# Fitting a nanobody to a helical surface of an isomerase

How does a binder grip a surface made largely of small or nonpolar side chains? That is the problem posed by this site on 5-carboxymethyl-2-hydroxymuconate Delta-isomerase from Comamonadaceae, where two helical stretches present alanine, leucine, valine and methionine among a few polar residues.

Target sequence: MPHLTIEISANLESRVASGDLLSVAHQALLLSGVFDGPDVKSRVVPRNQFRIGASGVSEGFVHASLELLAGRTEVVRQQLSQAVVAALMAGLPRGMGFPVQISCDVREMSRECYSKAIYIE

Starting nanobody: DVQLVESGGGLVQAGGSLRLSCAASGFTISSVYDYWGRQAPGKGREWVSGINGDGSYTAYASSVKGRFTISRDNAKNTLYLQMNNLKPEDTALYYCVKVVIRPLPEPGGIEVNVYWGQGTQVTVSS

Modelled complex:
Amino acid sequence: MPHLTIEISANLESRVASGDLLSVAHQALLLSGVFDGPDVKSRVVPRNQFRIGASGVSEGFVHASLELLAGRTEVVRQQLSQAVVAALMAGLPRGMGFPVQISCDVREMSRECYSKAIYIE
Amino acid sequence: DVQLVESGGGLVQAGGSLRLSCAASGFTISSVYDYWGRQAPGKGREWVSGINGDGSYTAYASSVKGRFTISRDNAKNTLYLQMNNLKPEDTALYYCVKVVIRPLPEPGGIEVNVYWGQGTQVTVSS
Repeated sequence: MPHLTIEISANLESRVASGDLLSVAHQALLLSGVFDGPDVKSRVVPRNQFRIGASGVSEGFVHASLELLAGRTEVVRQQLSQAVVAALMAGLPRGMGFPVQISCDVREMSRECYSKAIYIE
Repeated sequence: DVQLVESGGGLVQAGGSLRLSCAASGFTISSVYDYWGRQAPGKGREWVSGINGDGSYTAYASSVKGRFTISRDNAKNTLYLQMNNLKPEDTALYYCVKVVIRPLPEPGGIEVNVYWGQGTQVTVSS
């Protein structure tokens, strides 16, 4: 079932609570209607060592990876990636002070190689 | 040219109700994701409730679930938040956010426009 990983450049941590980005992106997946709500799992991972482009000026990134089971159409996957990017954009404060690149990739997991169990208690 | 105007805030006693409205003007909005957020004095922003473009799916923060209801009227270009059983901890500046996507010619490229209202104050007294 779906796993959302949100990588952020660590320079965003002083400007944005990572819980804000987590909340808006997670809720965008729930609002898509594609998944059962309990199956959606999301996390934010800050990256302390990063580089963007050739310049020495301050920039940031937010990159989301959405893994889901194979079977959705390309149109649905594109709509999901766009919804995630849009939600992340809405989660950034006004007046960040430097440009931030925002992206999302959707990757299919093989149904034949996927396993899940539920631990109760 | 694009304006979001919140209304419906005010002073209310605990246990009371308010209905917030967010009206968009100056354009026809085809937003993919709308939400209400709030900011209490001295605190960070909190996501409160969201709704998708046709209103078929909604989501709520755990602190408001069961008490607040988000809805939209696309014909009036308006977003609503019905707030029931208000508590003093609901006191905050409430703002709406509308998110619009436009595809770009390059593969995978999108332009995202995020519109913010200035907010409407909700104050809940005991």

All structures and binding changes here come from a computer's assessment of predicted interfaces, not from measurement. Numbering runs sequentially along each chain rather than following an antibody scheme.

Initially, the nanobody's CDR2 loop lies against target Leu31, CDR3 follows the target helix from Gln82 to Ala90, and Tyr33 of CDR1 bridges the two regions. Every substitution is in the nanobody, and each mutant is built on and compared with the incumbent, the best design so far.

## Around target Leu31 and the neighbouring alanines

What does Ile51Leu + Val99Ile do? Ile51 in CDR2 grazes target Leu31, while Val99 in CDR3 rests on target Ala86.

Result: The modelled interface improves, and this mutant becomes the incumbent. Leu51 remains peripheral, but Ile99 reaches target Ala90 as well as Ala86, and binder Tyr33 gains target Ala28. The extra carbon at 99 may fill space over the alanines, though neither substitution is tested alone.

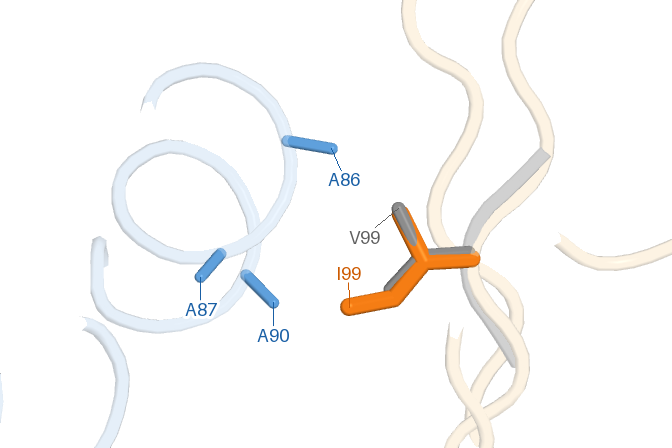
Val99Ile, with the old side chain gray, the new one orange, and target Ala86, Ala87 and Ala90 blue. Only one of the repeated predictions is pictured each time, with dashes for its possible hydrogen bonds; the text counts only contacts that most of the models share.

How does Tyr33Leu + Tyr35Asn + Thr58Lys fare? Tyr33 contacts target Ala28, Leu31 and Ala87; Tyr35 skims target Val24 and Ala90, and Thr58 skims Leu31.

Result: The modelled interface deteriorates sharply. Leu33 holds only target Leu31, Asn35 has no lasting contact, and binder Arg45 loses its salt bridge to target Asp20. These losses apparently outweigh a new hydrogen bond from binder Tyr57 to the backbone of target Gly33.

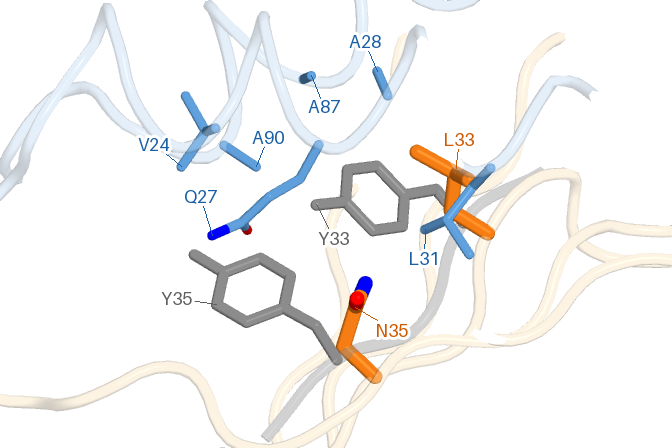
Tyr33Leu + Tyr35Asn beside target Val24, Ala28, Leu31 and Ala87.

What follows from Gly50Met + Tyr57Thr in CDR2? Gly50 scarcely meets target Leu31, whereas Tyr57 covers target Leu31 and Gly33.

Result: The modelled interface deteriorates. Met50 lies against target Gln27 and Leu31, but Thr57 gives up Gly33, and binder Tyr33 trades target Ala87 for Ala83. Hydrogen bonds also form to the target backbone at Ala28 and Gly91, so the contacts offer no simple explanation.

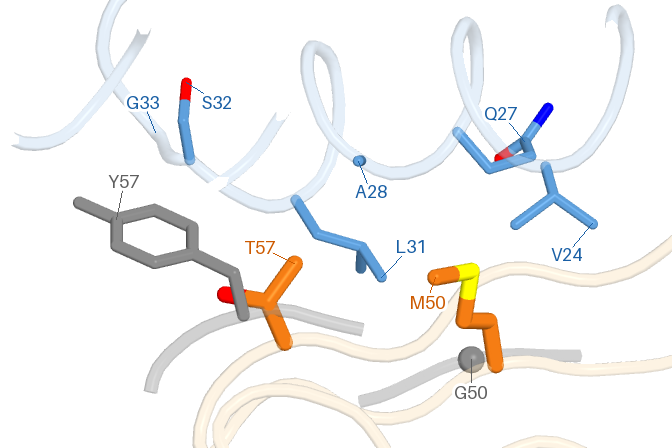
Gly50Met + Tyr57Thr near target Gln27, Leu31 and Gly33.

What happens with Tyr33His + Gly50Glu + Asn52Lys? Tyr33 spans target Ala28, Leu31 and Ala87, and the other two brush Leu31.

Result: A large deterioration leaves the modelled interface without a reliable arrangement. Placing charges beside a leucine may cost hydration without supplying a partner.

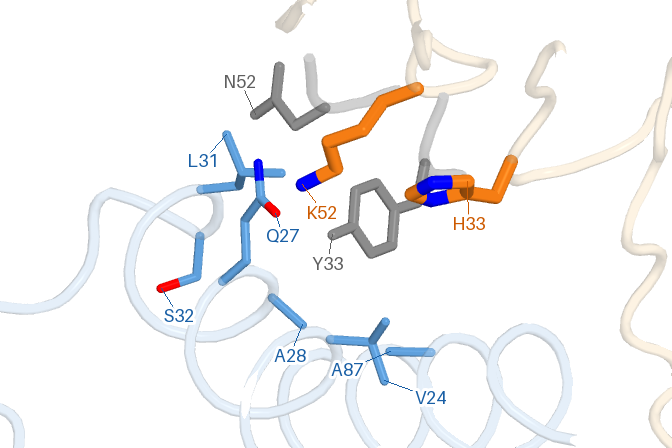
Tyr33His + Asn52Lys with target Ala28, Leu31 and Ala87.

## CDR3 and the helix carrying target Ala86

How does the site respond to Tyr33Ser + Val112Tyr + Val114Ile? Tyr33 bridges the helices, Val112 touches target Ala86 and Met89, and Val114 touches target Met89 and Ala90.

Result: The modelled interface deteriorates greatly, and the nanobody's placement becomes uncertain. Serine may remove nonpolar contact while the larger CDR3 residues crowd the helix.

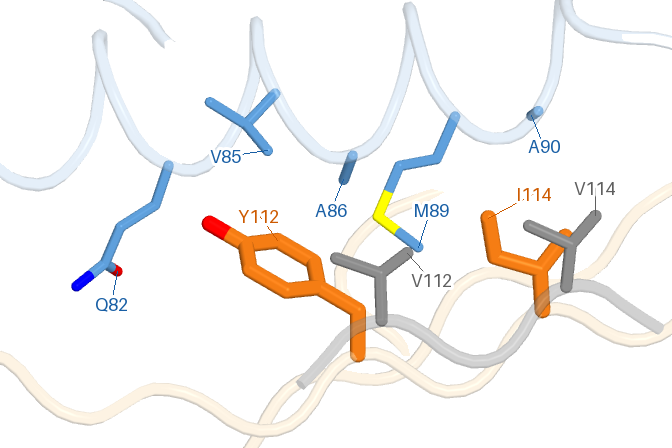
Val112Tyr + Val114Ile against target Ala86, Met89 and Ala90.

What about Ile101Glu + Ile110Val + Val112Ile? Both isoleucines meet target Gln82, Ile110 also meets Val85, and Val112 sits on target Ala86 and Met89.

Result: Here the modelled interface deteriorates severely, with no dependable docking. Either the new charge or the reshaped nonpolar side chains could be responsible.

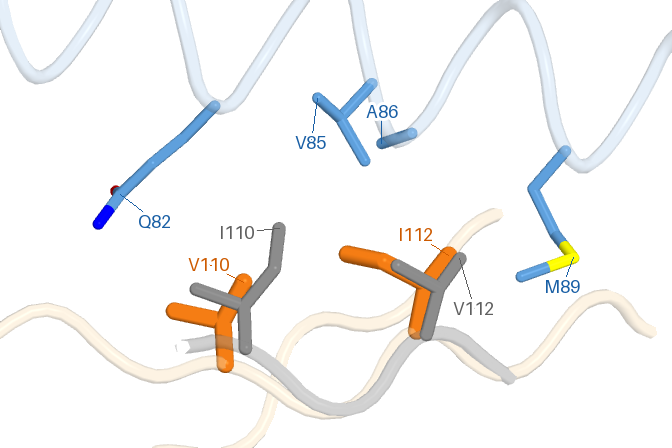
Ile110Val + Val112Ile, overlaid on the incumbent's pose, with target Gln82, Val85 and Met89.

Where does Ala59Asp + Ile99Arg lead? Ala59 contacts target Leu31, and Ile99 covers target Ala86 and Ala90.

Result: It leads to a steep deterioration of the modelled interface and no trustworthy complex. Both substitutions put charge against hydrocarbon, which probably makes burial costly.

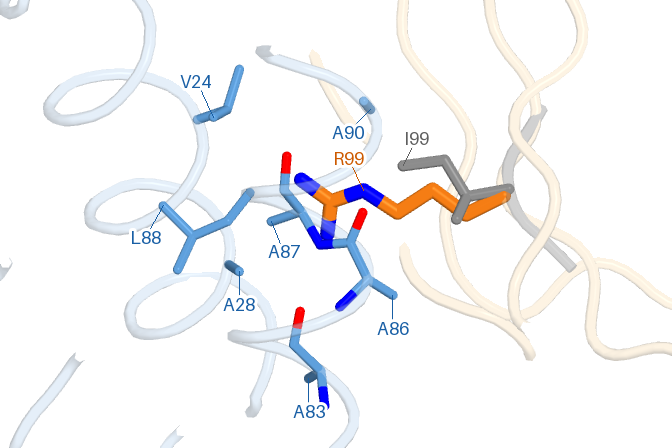
Ile99Arg, overlaid on the incumbent's pose, among target Ala86, Ala87 and Ala90.

What comes of Gly50Val + Ala59Met + Ile110Thr? Gly50 grazes target Leu31, Ala59 rests on it, and Ile110 meets target Gln82 and Val85.

Result: The modelled interface deteriorates heavily, and its geometry is unresolved. Added bulk may crowd target Leu31, while threonine offers target Val85 less nonpolar surface.

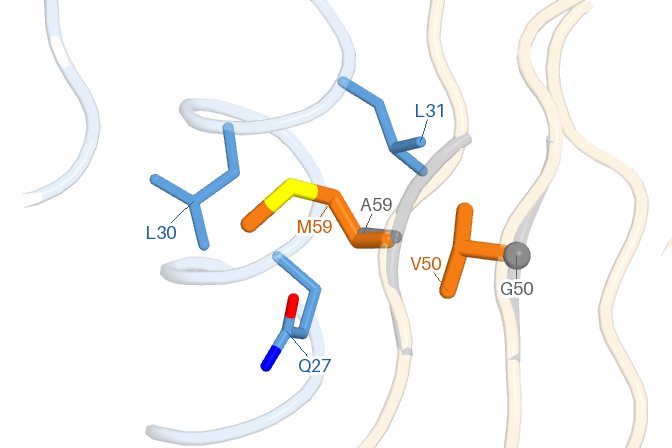
Gly50Val + Ala59Met, overlaid on the incumbent's pose, beside target Gln27, Leu30 and Leu31.

How does Gly50Ser + Ile99Asp compare? Gly50 lies at the edge of target Leu31, and Ile99 sits over target Ala86 and Ala90.

Result: The modelled interface deteriorates markedly, leaving no credible placement. A likely cause is that alanine methyl groups cannot replace the water around a carboxylate.

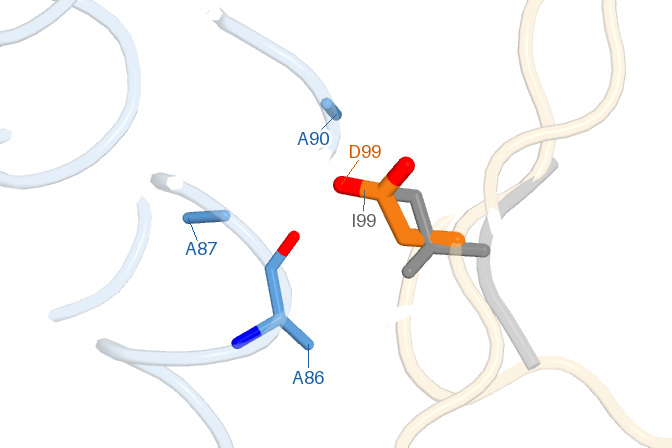
Ile99Asp, overlaid on the incumbent's pose, facing target Ala86, Ala87 and Ala90.

What is the effect of Val112Gln + Val114Ile? These valines share target Met89, with Ala86 on one side and Ala90 on the other.

Result: Deterioration of the modelled interface is large, and no contacts can be assigned confidently. Glutamine's amide may lack a partner here, although Ile114 could also contribute.

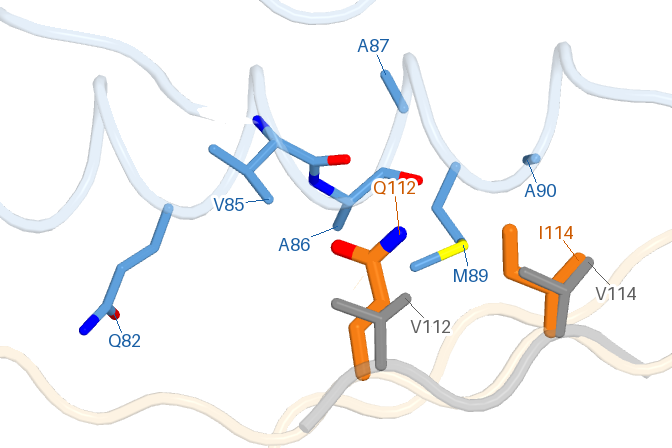
Val112Gln + Val114Ile, overlaid on the incumbent's pose, around target Ala86, Met89 and Ala90.

What does Val97Trp + Ile101Asn + Val112Leu bring? Val97 has no persistent target contact, Ile101 meets target Gln82, and Val112 meets target Ala86 and Met89.

Result: The modelled interface deteriorates sharply and has no settled orientation. Tryptophan might disturb the base of CDR3, but its effect cannot be separated from the other two changes.

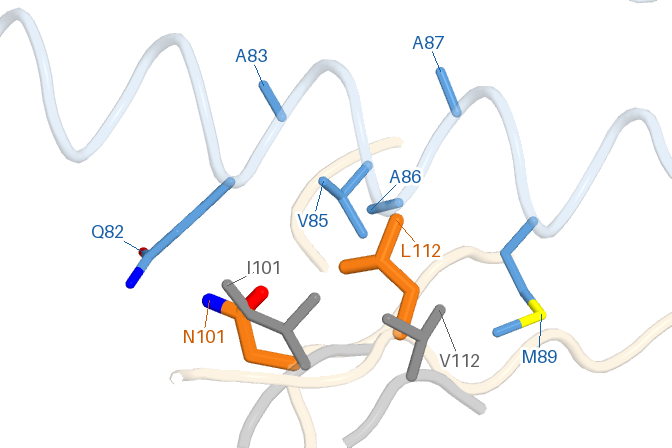
Ile101Asn + Val112Leu, overlaid on the incumbent's pose, along target Gln82, Ala86 and Met89.

## CDR2 and the rim at target Gly33

How does Asn52Leu + Tyr57Trp + Thr58Lys turn out? Tyr57 lies across target Leu31 and Gly33, while Asn52 and Thr58 only brush Leu31.

Result: The modelled interface deteriorates greatly, with no convincing fit. Together these substitutions may reshape CDR2 more than the rim can accommodate.

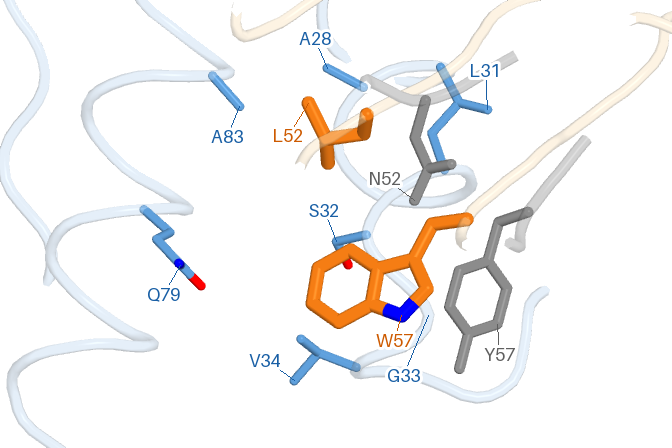
Asn52Leu + Tyr57Trp near target Leu31, Ser32 and Gly33.

And what of Val32Ile + Tyr57Leu + Val100Phe? Val32 in CDR1 grazes target Ala86, Tyr57 covers target Leu31 and Gly33, and Val100 in CDR3 has no stable target contact.

Result: The modelled interface improves, so all three substitutions enter the incumbent. Ile32 skims target Ala83 and Ala86, Leu57 keeps only target Leu31, and Phe100 still lacks a steady partner. Binder Arg45 gains a hydrogen bond to the backbone of target Gly91, but the contacts do not clearly explain the gain.

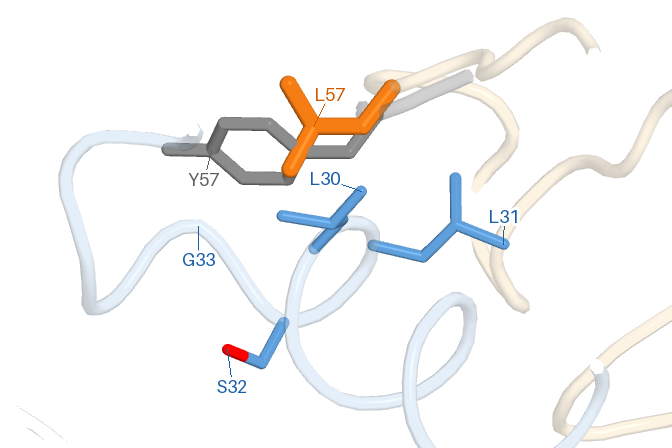
Tyr57Leu beside target Leu31, Ser32 and Gly33.

## Across both target helices

What happens with Gly50Ile + Val112Gly? Gly50 hardly reaches target Leu31, whereas Val112 nestles against target Ala86 and Met89.

Result: A severe deterioration of the modelled interface follows, and the docking is uncertain. Glycine removes a contacting side chain and may loosen CDR3, while isoleucine may crowd CDR2.

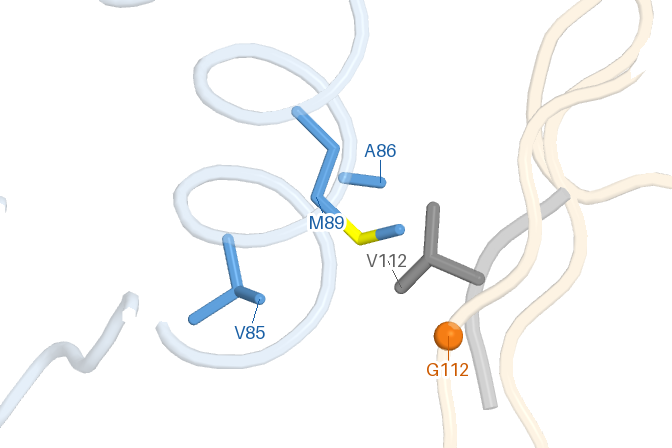
Val112Gly opposite target Val85, Ala86 and Met89.

How does Tyr33Phe + Val112Phe + Tyr115Asp fare? Tyr33 touches target Ala28, Leu31 and Ala87, Val112 touches target Ala86 and Met89, and Tyr115 has no regular target contact.

Result: The modelled interface deteriorates. Phe112 adds target Gln82 and Val85, but binder Ile110 loses Val85, and Phe33 loses target Leu31. The ring at 112 may simply displace its neighbour, so a longer reach need not mean a better fit.

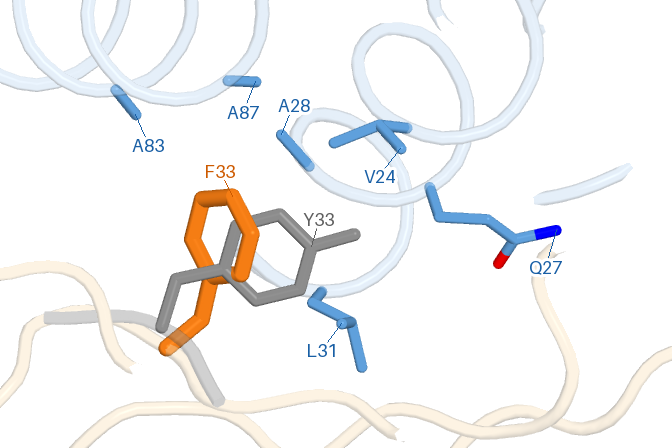
Tyr33Phe among target Ala28, Leu31 and Ala87.

What does Ile99Phe + Val112Ile + Val114Ile do? Between them, the three existing residues cover target Ala86, Met89 and Ala90.

Result: The modelled interface deteriorates steeply, and no reliable complex emerges. All three replacements are nonpolar but larger, which suggests overfilling.

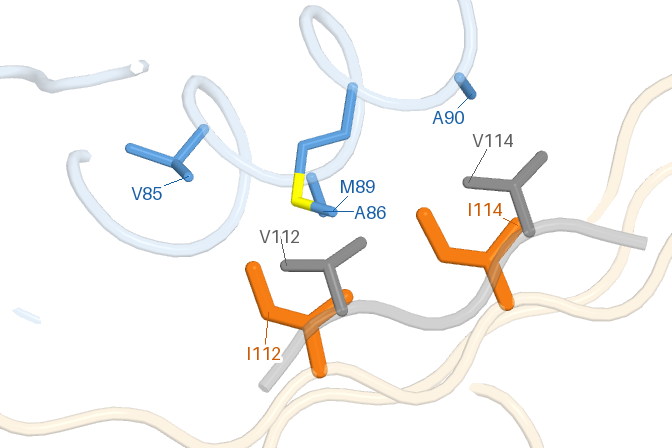
Val112Ile + Val114Ile along target Ala86, Met89 and Ala90.

What follows from Tyr33Ile + Leu57Tyr + Ile101Val? Tyr33 contacts target Ala28, Leu31 and Ala87, Leu57 contacts target Leu31, and Ile101 contacts target Gln82.

Result: The modelled interface improves, making this mutant the incumbent. The restored Tyr57 covers target Leu31, Ser32 and Gly33; Ile33 retains target Ala28 and Leu31; and Val101 merely brushes target Gln82 and Ala86. Binder Tyr35 loses packing against target Val24, and binder Asn52 loses a hydrogen bond to the backbone of target Leu31. Broader coverage of the rim may offset these losses, though no single substitution can be credited.

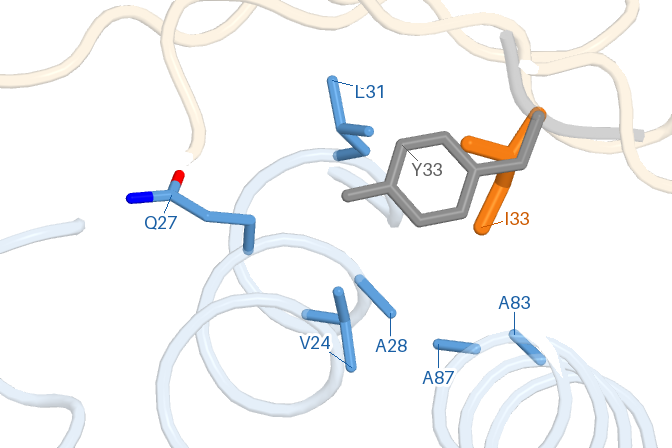
Tyr33Ile with target Ala28, Leu31 and Ala87.

Where does Tyr57Phe + Val101Tyr + Val112Ile lead? Tyr57 spans target Leu31 to Gly33, Val101 skims target Gln82 and Ala86, and Val112 rests on target Ala86 and Met89.

Result: The modelled interface deteriorates greatly. Phe57 keeps the same partners and Ile112 adds target Val85, but Tyr101 finds no steady contact, and binder Ile33 loses target Ala28 and Leu31. Extra bulk in CDR3 may lever CDR1 away.

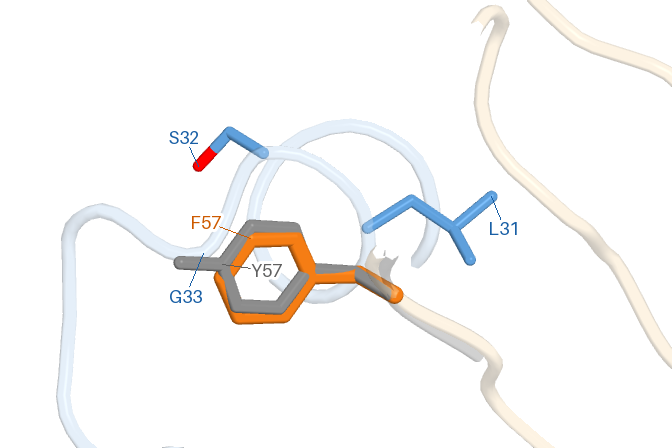
Tyr57Phe against target Leu31, Ser32 and Gly33.

## The whole interface

The best design carries Val32Ile + Tyr33Ile + Ile51Leu + Val99Ile + Val100Phe + Ile101Val. Its modelled interface is greatly improved over the start and is predicted with confidence.

Final nanobody: DVQLVESGGGLVQAGGSLRLSCAASGFTISSIIDYWGRQAPGKGREWVSGLNGDGSYTAYASSVKGRFTISRDNAKNTLYLQMNNLKPEDTALYYCVKIFVRPLPEPGGIEVNVYWGQGTQVTVSS

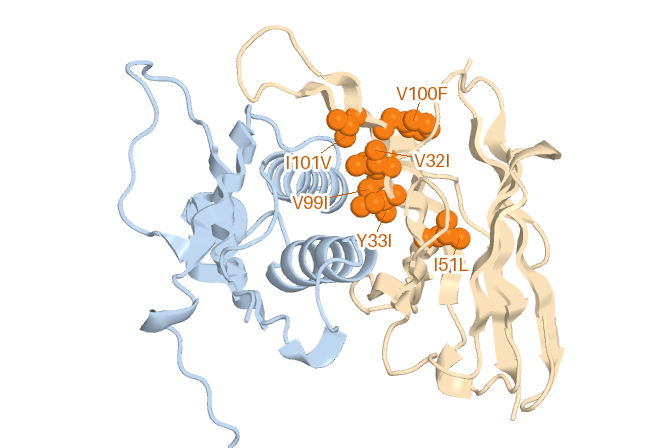
The final complex, with the target pale blue, the nanobody pale orange, and side chains that differ from the start as orange spheres.

The predictions favor medium-sized aliphatic side chains along the target helix from Gln82 to Ala90, supplied by binder Ile99, Ile110, Val112 and Val114. Around target Leu31, they favor binder Ile33, a small Ala59 and Tyr57, although leucine at 57 also appears in an improved mutant. The framework contributes too: binder Trp47 rests on target Gln27, while binder Arg45 pairs with target Asp20 and hydrogen-bonds to the backbone of target Gly91.

Because substitutions always come in groups, the cautions are inferences. Every mutant that replaces binder Gly50 or Val112 fares worse, even when the change at 112 is only to isoleucine. The predictions therefore favor keeping both, avoiding charges against the target's leucine and alanines, and keeping large rings out of binder positions 99, 101 and 112.